The target was a DUF1858 domain-containing protein, possibly represented here by a single domain. Its binding site was mostly helical, with one loop contributing, and mixed hydrophobic side chains with polar and positively charged ones.

Target sequence: MKEVDLKKSVHDLTETYPELIGILKELGFLGVANGVMRNTVGRVTTIPQGAQKMGKDLGEVIKILEASGFQIKP

Starting binder, a 125-residue nanobody: QVQLVESGGGLVQAGGSLRLSCAASGSTSGIEAMGWYRQAPGKQRELVAAISDEGTTYYADSVKGRFTISRGNAKNTVYLQMNSLSVEDTAVYYCAASAIVYDSGGRSRVYKLYWGQGTQVTVSS

Co-folded model of the target and the binder:
Amino acid sequence: MKEVDLKKSVHDLTETYPELIGILKELGFLGVANGVMRNTVGRVTTIPQGAQKMGKDLGEVIKILEASGFQIKP
Amino acid sequence: QVQLVESGGGLVQAGGSLRLSCAASGSTSGIEAMGWYRQAPGKQRELVAAISDEGTTYYADSVKGRFTISRGNAKNTVYLQMNSLSVEDTAVYYCAASAIVYDSGGRSRVYKLYWGQGTQVTVSS
Repeated sequence: MKEVDLKKSVHDLTETYPELIGILKELGFLGVANGVMRNTVGRVTTIPQGAQKMGKDLGEVIKILEASGFQIKP
Repeated sequence: QVQLVESGGGLVQAGGSLRLSCAASGSTSGIEAMGWYRQAPGKQRELVAAISDEGTTYYADSVKGRFTISRGNAKNTVYLQMNSLSVEDTAVYYCAASAIVYDSGGRSRVYKLYWGQGTQVTVSS
């Protein structure tokens, strides 16, 4: 089961599911394709926080994650 | 551009404490997170602790419970309180800041990572 816990950091999620790197990059998350940035700011950023900072609608992010085979844990 | 200046390093006995400070200057409004890395001789630079502009913190497992990262009121200064130090904490400690800036074309945003010059922490047994 592929599960995205929205309370986990971008770093931890992309370590568990490396395919999220590409998905989040296509959604416009800055720095997610850069390993140094994932290991720094990504450790203190969740997907909802990143969506807010980038001006992305969280609902649209969730729909794309679900379409990619992930179950979302709020 | 962002400039980072560390202070507070030095020689300390095992079991002792030190407090590192890092002051950011320049175009600081875009800073999203600040943190501390360390590099011991012959080892890779590793992230020790980080704090976001919203106050979310991260600590490496090796320092949890002993180190505390905090921010000053203006968000331009970060501190690392290091307690219960051991010889394994001996390293050069680097302040880092990540900021969202516009690239040279002025149309897209990118993350940049800025580094301080480092401050030596030496723990003697």

Every structure and binding outcome here was computed rather than measured. Residues are numbered sequentially along each chain, without an antibody numbering scheme.

## Lysine at 56

The first variant put lysine in place of Thr56, a residue in the binder's CDR2 loop that rested against the target's Val44. With this change, the binder was expected to bind about as tightly as the start. Lysine kept Val44 and reached the target's Ser9 and Thr46, but binder Tyr58 lost its hydrogen bond to target Arg43. Gains and losses may have cancelled, and threonine stayed.

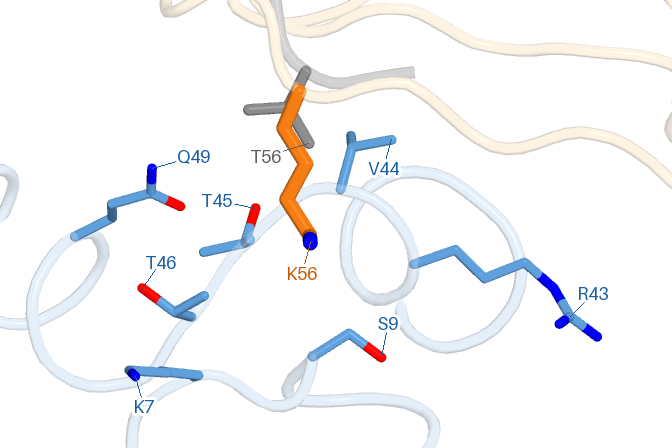
Lysine (orange) in place of Thr56 (gray), with target residues including Ser9, Val44 and Thr46 in blue. The close-ups each come from a single predicted structure, whose polar contacts are dashed; the text goes by what most predictions agree on, which may be fewer bonds.

## Aspartate at 54

Aspartate in place of Glu54 shortened a CDR2 side chain that hydrogen-bonded to the target's Gln49. Predicted binding was impaired. No reliable bound structure emerged, but since the charge was the same, lost reach was a plausible cause.

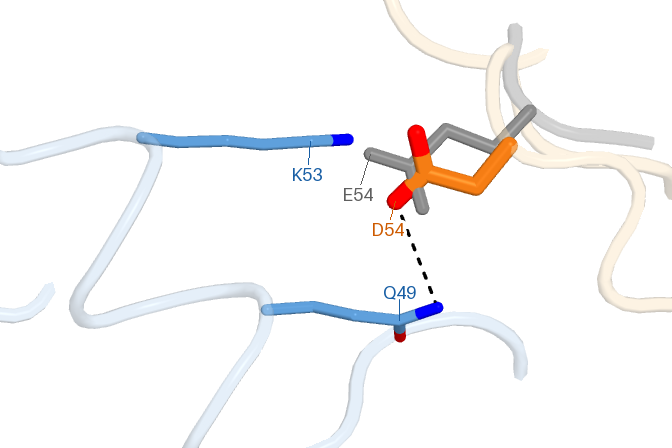
Aspartate in place of Glu54, with target Gln49 and Lys53.

## Valine at 33

Next came valine in place of Ala33, a CDR1 residue that only grazed the target's Val41 and Val44. In the predictions, this variant seemed to bind more strongly than the start. Valine nestled against both residues, its extra methyl groups probably filling a small hydrophobic gap. This became the best design so far.

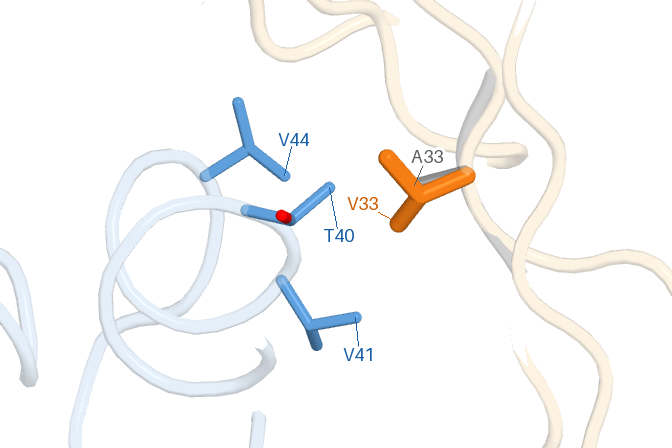
Valine in place of Ala33, with target Thr40, Val41 and Val44.

## Leucine at 57

Leucine went in place of Thr57, a CDR2 residue on the fringe of the target's Val44. Computed binding roughly matched the best design so far. Leucine also only brushed Val44, suggesting little room for gain here. Binder Leu113 picked up target Met37, but the change was not kept.

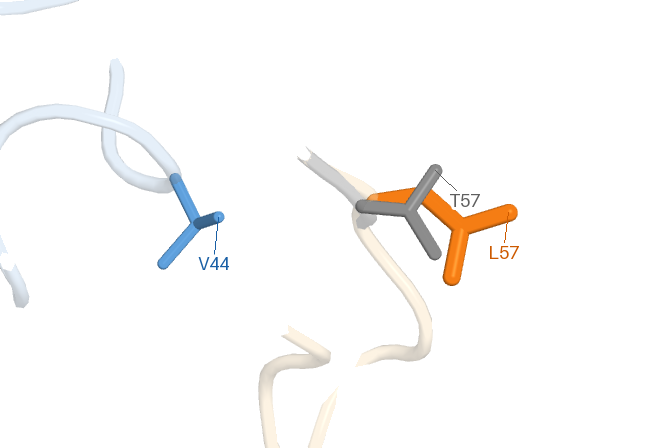
Leucine in place of Thr57, with target Val44.

## Leucine at 33

Leucine in place of Val33 enlarged the side chain lying against the target's Val41 and Val44. With leucine, the binder was expected to bind less tightly. It touched the same two residues, so the difference may have been fit, with alanine too small and leucine too bulky. Valine stayed.

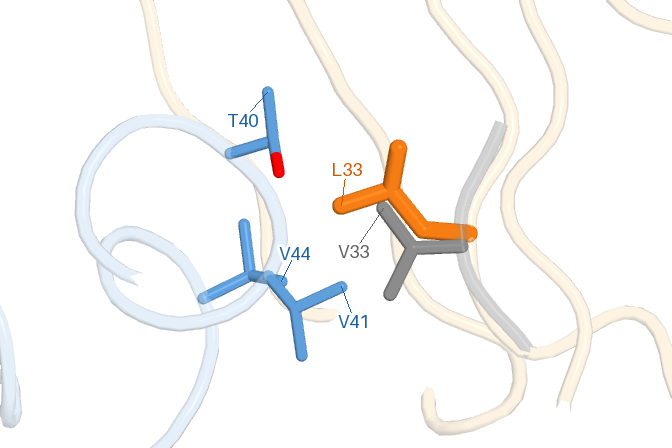
Leucine in place of Val33, with target Thr40, Val41 and Val44.

## Tryptophan at 52

This variant had tryptophan in place of Ser52, which sat in CDR2 against the target's Val44. In terms of predicted binding, it was severely impaired. The complex could not be modelled with confidence; the large indole ring probably did not fit where serine had.

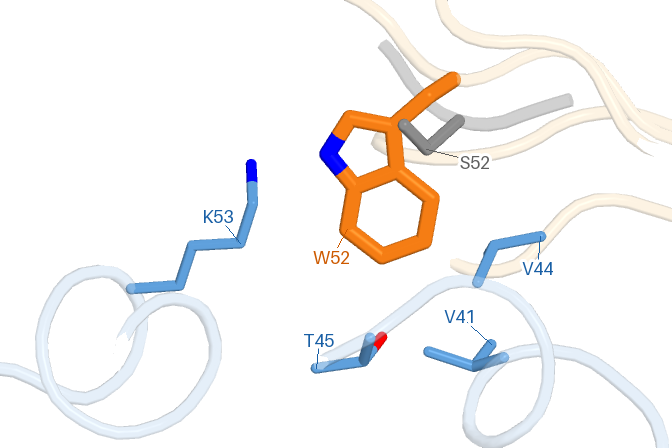
Tryptophan in place of Ser52, with target Val41, Val44, Thr45 and Lys53.

## Asparagine at 58

Asparagine went in place of Tyr58, a CDR2 residue that lay against the target's Arg43 and hydrogen-bonded to it. The modelled variant appeared to bind less strongly than the best design so far. Asparagine still touched Arg43 and bonded to its backbone, and binder Leu47 joined in. Presumably none of this made up for a broad aromatic face beside the arginine.

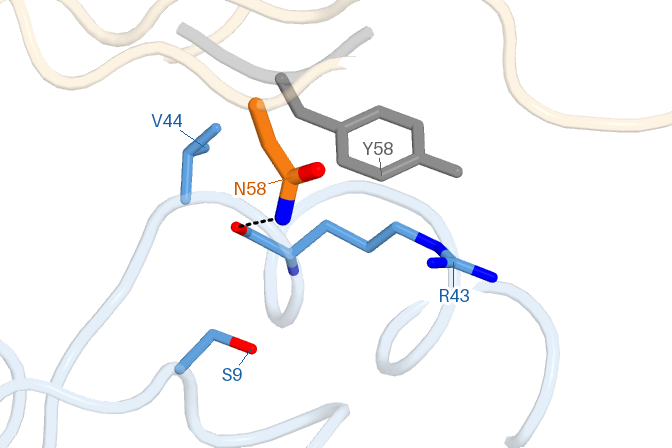
Asparagine in place of Tyr58, with target Ser9, Arg43 and Val44.

## Methionine at 100

In CDR3, methionine went in place of Ile100, which touched Leu30 in the target's loop. The prediction was for binding about as tight as before. Methionine kept Leu30 and added the target's Met54, as did binder Tyr111. One hydrophobic side chain apparently served as well as the other, and isoleucine remained.

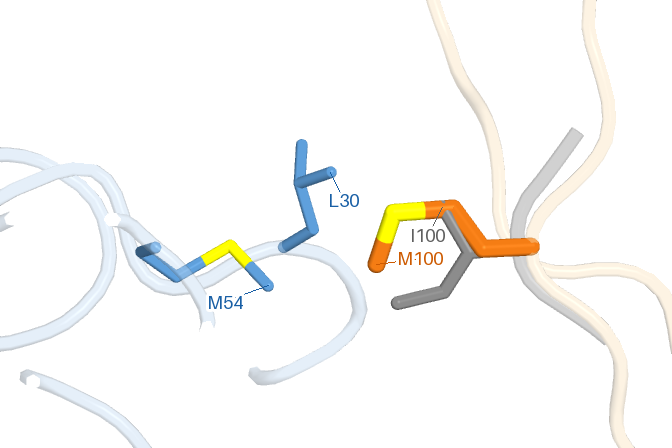
Methionine in place of Ile100, with target Leu30 and Met54.

## Aspartate at 54, with valine at 33

Aspartate in place of Glu54, the partner of target Gln49, was tried again, now in the binder carrying Val33. With this change, the binder was expected to bind far less tightly. Its placement was again uncertain, leaving the shorter reach as a likely but unconfirmed reason.

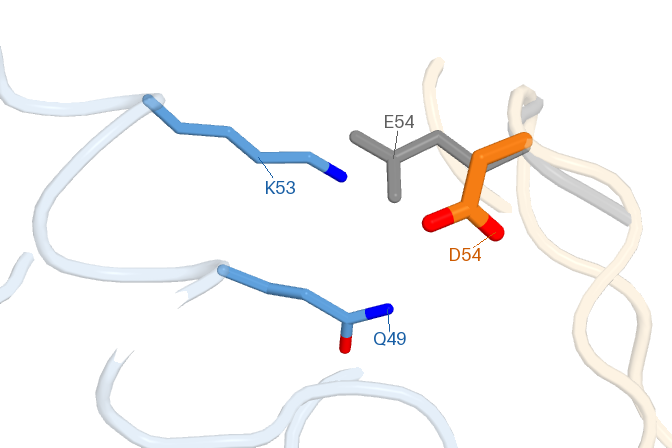
Aspartate in place of Glu54, laid onto the earlier design's pose, with target Gln49 and Lys53.

## Phenylalanine at 111

Phenylalanine in place of Tyr111 removed the hydroxyl from a CDR3 ring touching the target's Leu30, Met37 and Val41. Computed binding was greatly impaired. The ring kept Leu30 and Met37 but exchanged Val41 for the target's Gly31. The hydroxyl may have helped seat it, though the contacts hardly explain so large a drop.

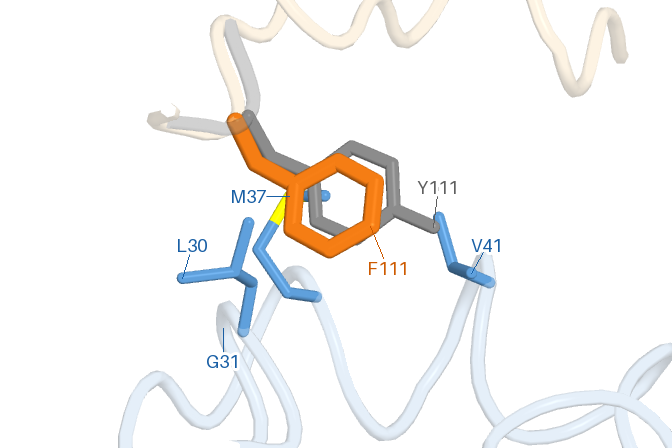
Phenylalanine in place of Tyr111, with target Leu30, Gly31, Met37 and Val41.

## Arginine at 50

Arginine went in place of Ala50, a CDR2 residue in faint contact with the target's Val44. By prediction, this variant seemed to bind far less strongly than the best design so far. It gave no dependable structure, but a long, charged side chain was probably hard to accommodate so near a hydrophobic surface.

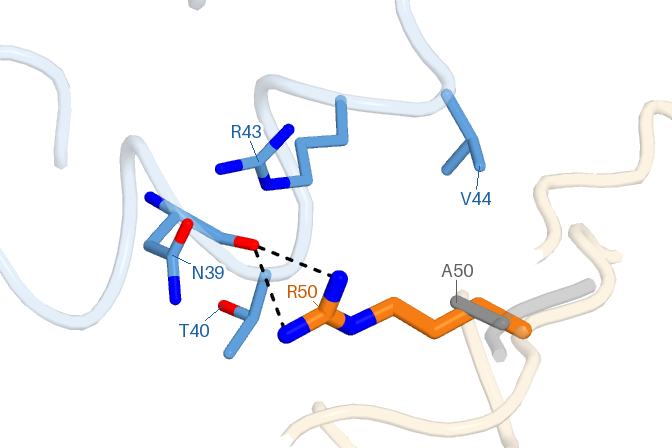
Arginine in place of Ala50, with target Asn39, Thr40, Arg43 and Val44.

## Proline at 108

The next change was proline in place of Ser108, a CDR3 residue with no consistent target contact. This variant was predicted to bind more tightly than the best design so far. Proline settled against the target's Met54, adding a hydrophobic contact, and its ring may also have steadied the loop. It was carried forward with Val33.

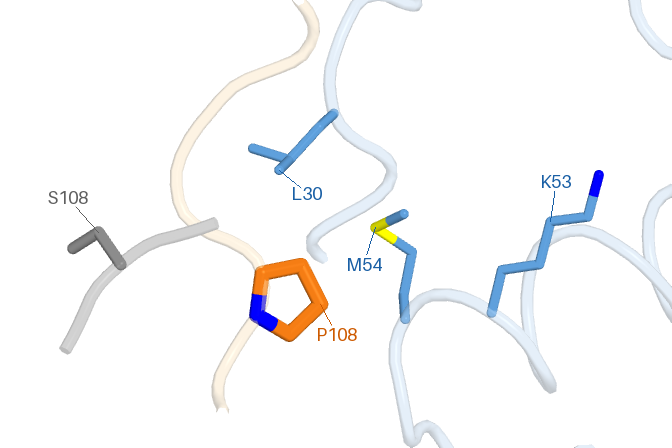
Proline in place of Ser108, with the old binder laid onto the new pose beside target Leu30, Lys53 and Met54.

## Asparagine at 98

Asparagine in place of Ser98 enlarged a CDR3 residue that skimmed the target's Met37 and Val41. With it, the binder was expected to bind about as tightly. Asparagine made fuller contact with Val41, but a polar amide probably gained little from a hydrophobic neighbour. Serine stayed.

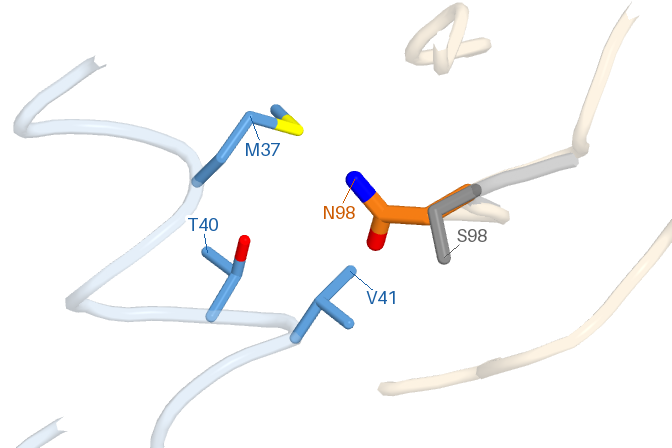
Asparagine in place of Ser98, with target Met37, Thr40 and Val41.

## Phenylalanine at 54

Phenylalanine went in place of Glu54, which by now both leaned on and hydrogen-bonded to the target's Gln49. Predicted binding improved. The ring gave up the hydrogen bond and lay across target Gln49 and Lys53, while binder Leu113 gained target Met37. Together with the aspartate results, this suggested that reach and packing mattered more here than negative charge. Phe54 joined Val33 and Pro108 in the best design so far.

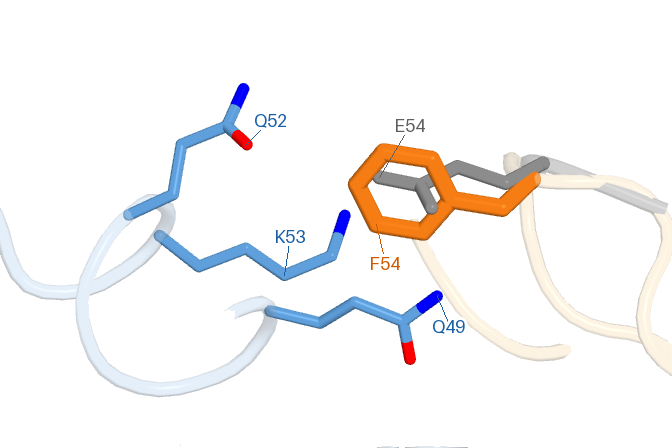
Phenylalanine in place of Glu54, with target Gln49, Gln52 and Lys53.

## Glutamate at 109

Glutamate in place of Arg109 reversed the charge of a CDR3 residue that just brushed the target's Leu30. The modelled variant appeared to bind much less strongly. Glutamate was equally peripheral, though binder Leu113 lost target Met37. The direct contacts do not explain the drop; a change in loop shape is one possibility.

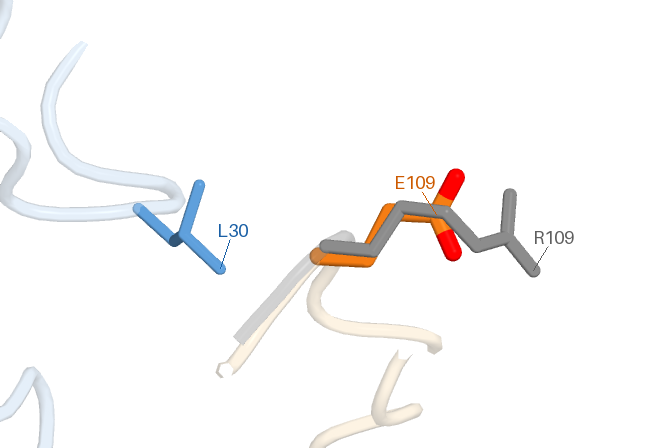
Glutamate in place of Arg109, with target Leu30.

## Phenylalanine at 52

This variant carried phenylalanine in place of Ser52, which touched the target's Val44. Its computed binding fell far below that of the best design so far. As with tryptophan, no convincing complex emerged, again suggesting too little space for an aromatic ring.

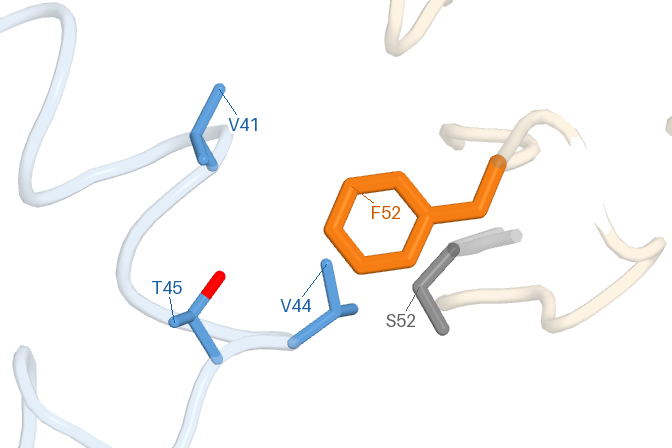
Phenylalanine in place of Ser52, with target Val41, Val44 and Thr45.

## Phenylalanine at 111, in a new setting

Phenylalanine in place of Tyr111 was retried, with the tyrosine now touching the target's Met54 as well as Leu30, Met37 and Val41. With this change, the binder was expected to bind less tightly. The ring again lost Val41, and binder Ile100 lost Met54, supporting the idea that the hydroxyl helped the side chain span this patch.

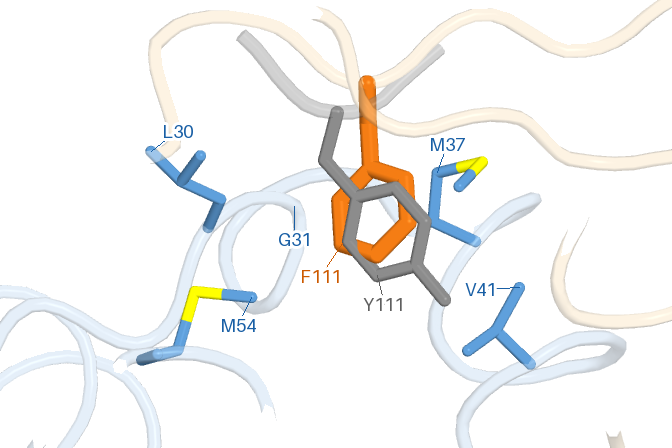
Phenylalanine in place of Tyr111, with target Leu30, Met37, Val41 and Met54.

## Arginine at 100

Arginine went in place of Ile100, which now rested on the target's Met54. Predicted binding was sharply impaired. Arginine touched target Leu30 instead, and the binder's framework residues Tyr37 and Leu47 lost their hold on target Thr40. Binder Phe54 gained target Gln52, and binder Thr56 a hydrogen bond to target Gln49. Unlike methionine, a charged residue in this hydrophobic patch may have shifted the whole binder.

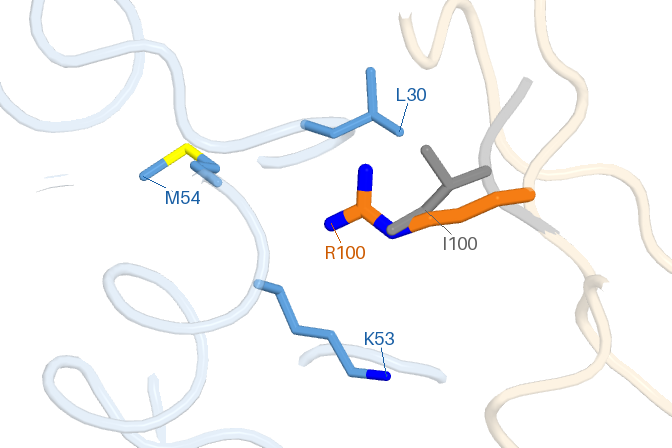
Arginine in place of Ile100, with target Leu30, Lys53 and Met54.

## What this target wants

The best design overall had valine in place of Ala33, phenylalanine in place of Glu54 and proline in place of Ser108. It was predicted to bind far better than the start, with a confidently modelled interface.

Final sequence: QVQLVESGGGLVQAGGSLRLSCAASGSTSGIEVMGWYRQAPGKQRELVAAISDFGTTYYADSVKGRFTISRGNAKNTVYLQMNSLSVEDTAVYYCAASAIVYDSGGRPRVYKLYWGQGTQVTVSS

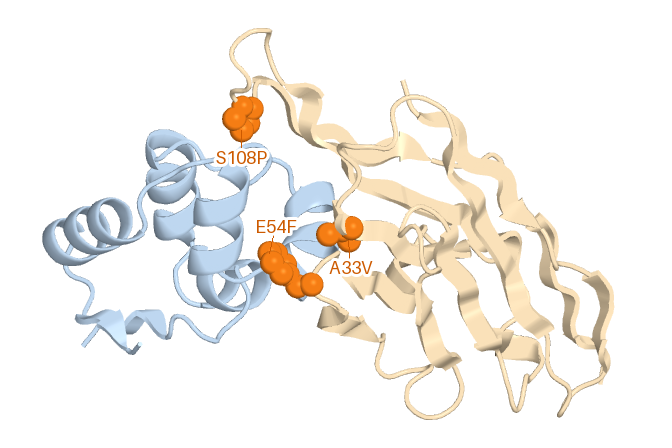
The final complex, with the target pale blue, the binder pale orange and the side chains that differ from the start as orange spheres.

The predictions favored close-fitting cover for the target's hydrophobic surface. Binder Val33 suited target Val41 and Val44 better than alanine or leucine did. Binder Tyr111, hydroxyl included, spanned target Leu30, Met37, Val41 and Met54, supported by the binder's Leu113 on Met37 and by Pro108 and a hydrophobic residue at 100 on Met54.

Around that core, they favored aromatic rings against long polar side chains: binder Phe54 on target Gln49 and Lys53, and binder Tyr58 on target Arg43. The binder's Glu32 and Asp53 formed salt bridges with Lys53, and its Tyr37 hydrogen-bonded to target Thr40, though these three were never varied.

In the binder, the predictions argued against bulky replacements for Ala50 and Ser52, aspartate at 54, arginine at 100 and glutamate at 109. Extra contacts alone often left predicted binding unchanged, so each side chain's size and chemistry seemed to matter more than how many neighbours it touched.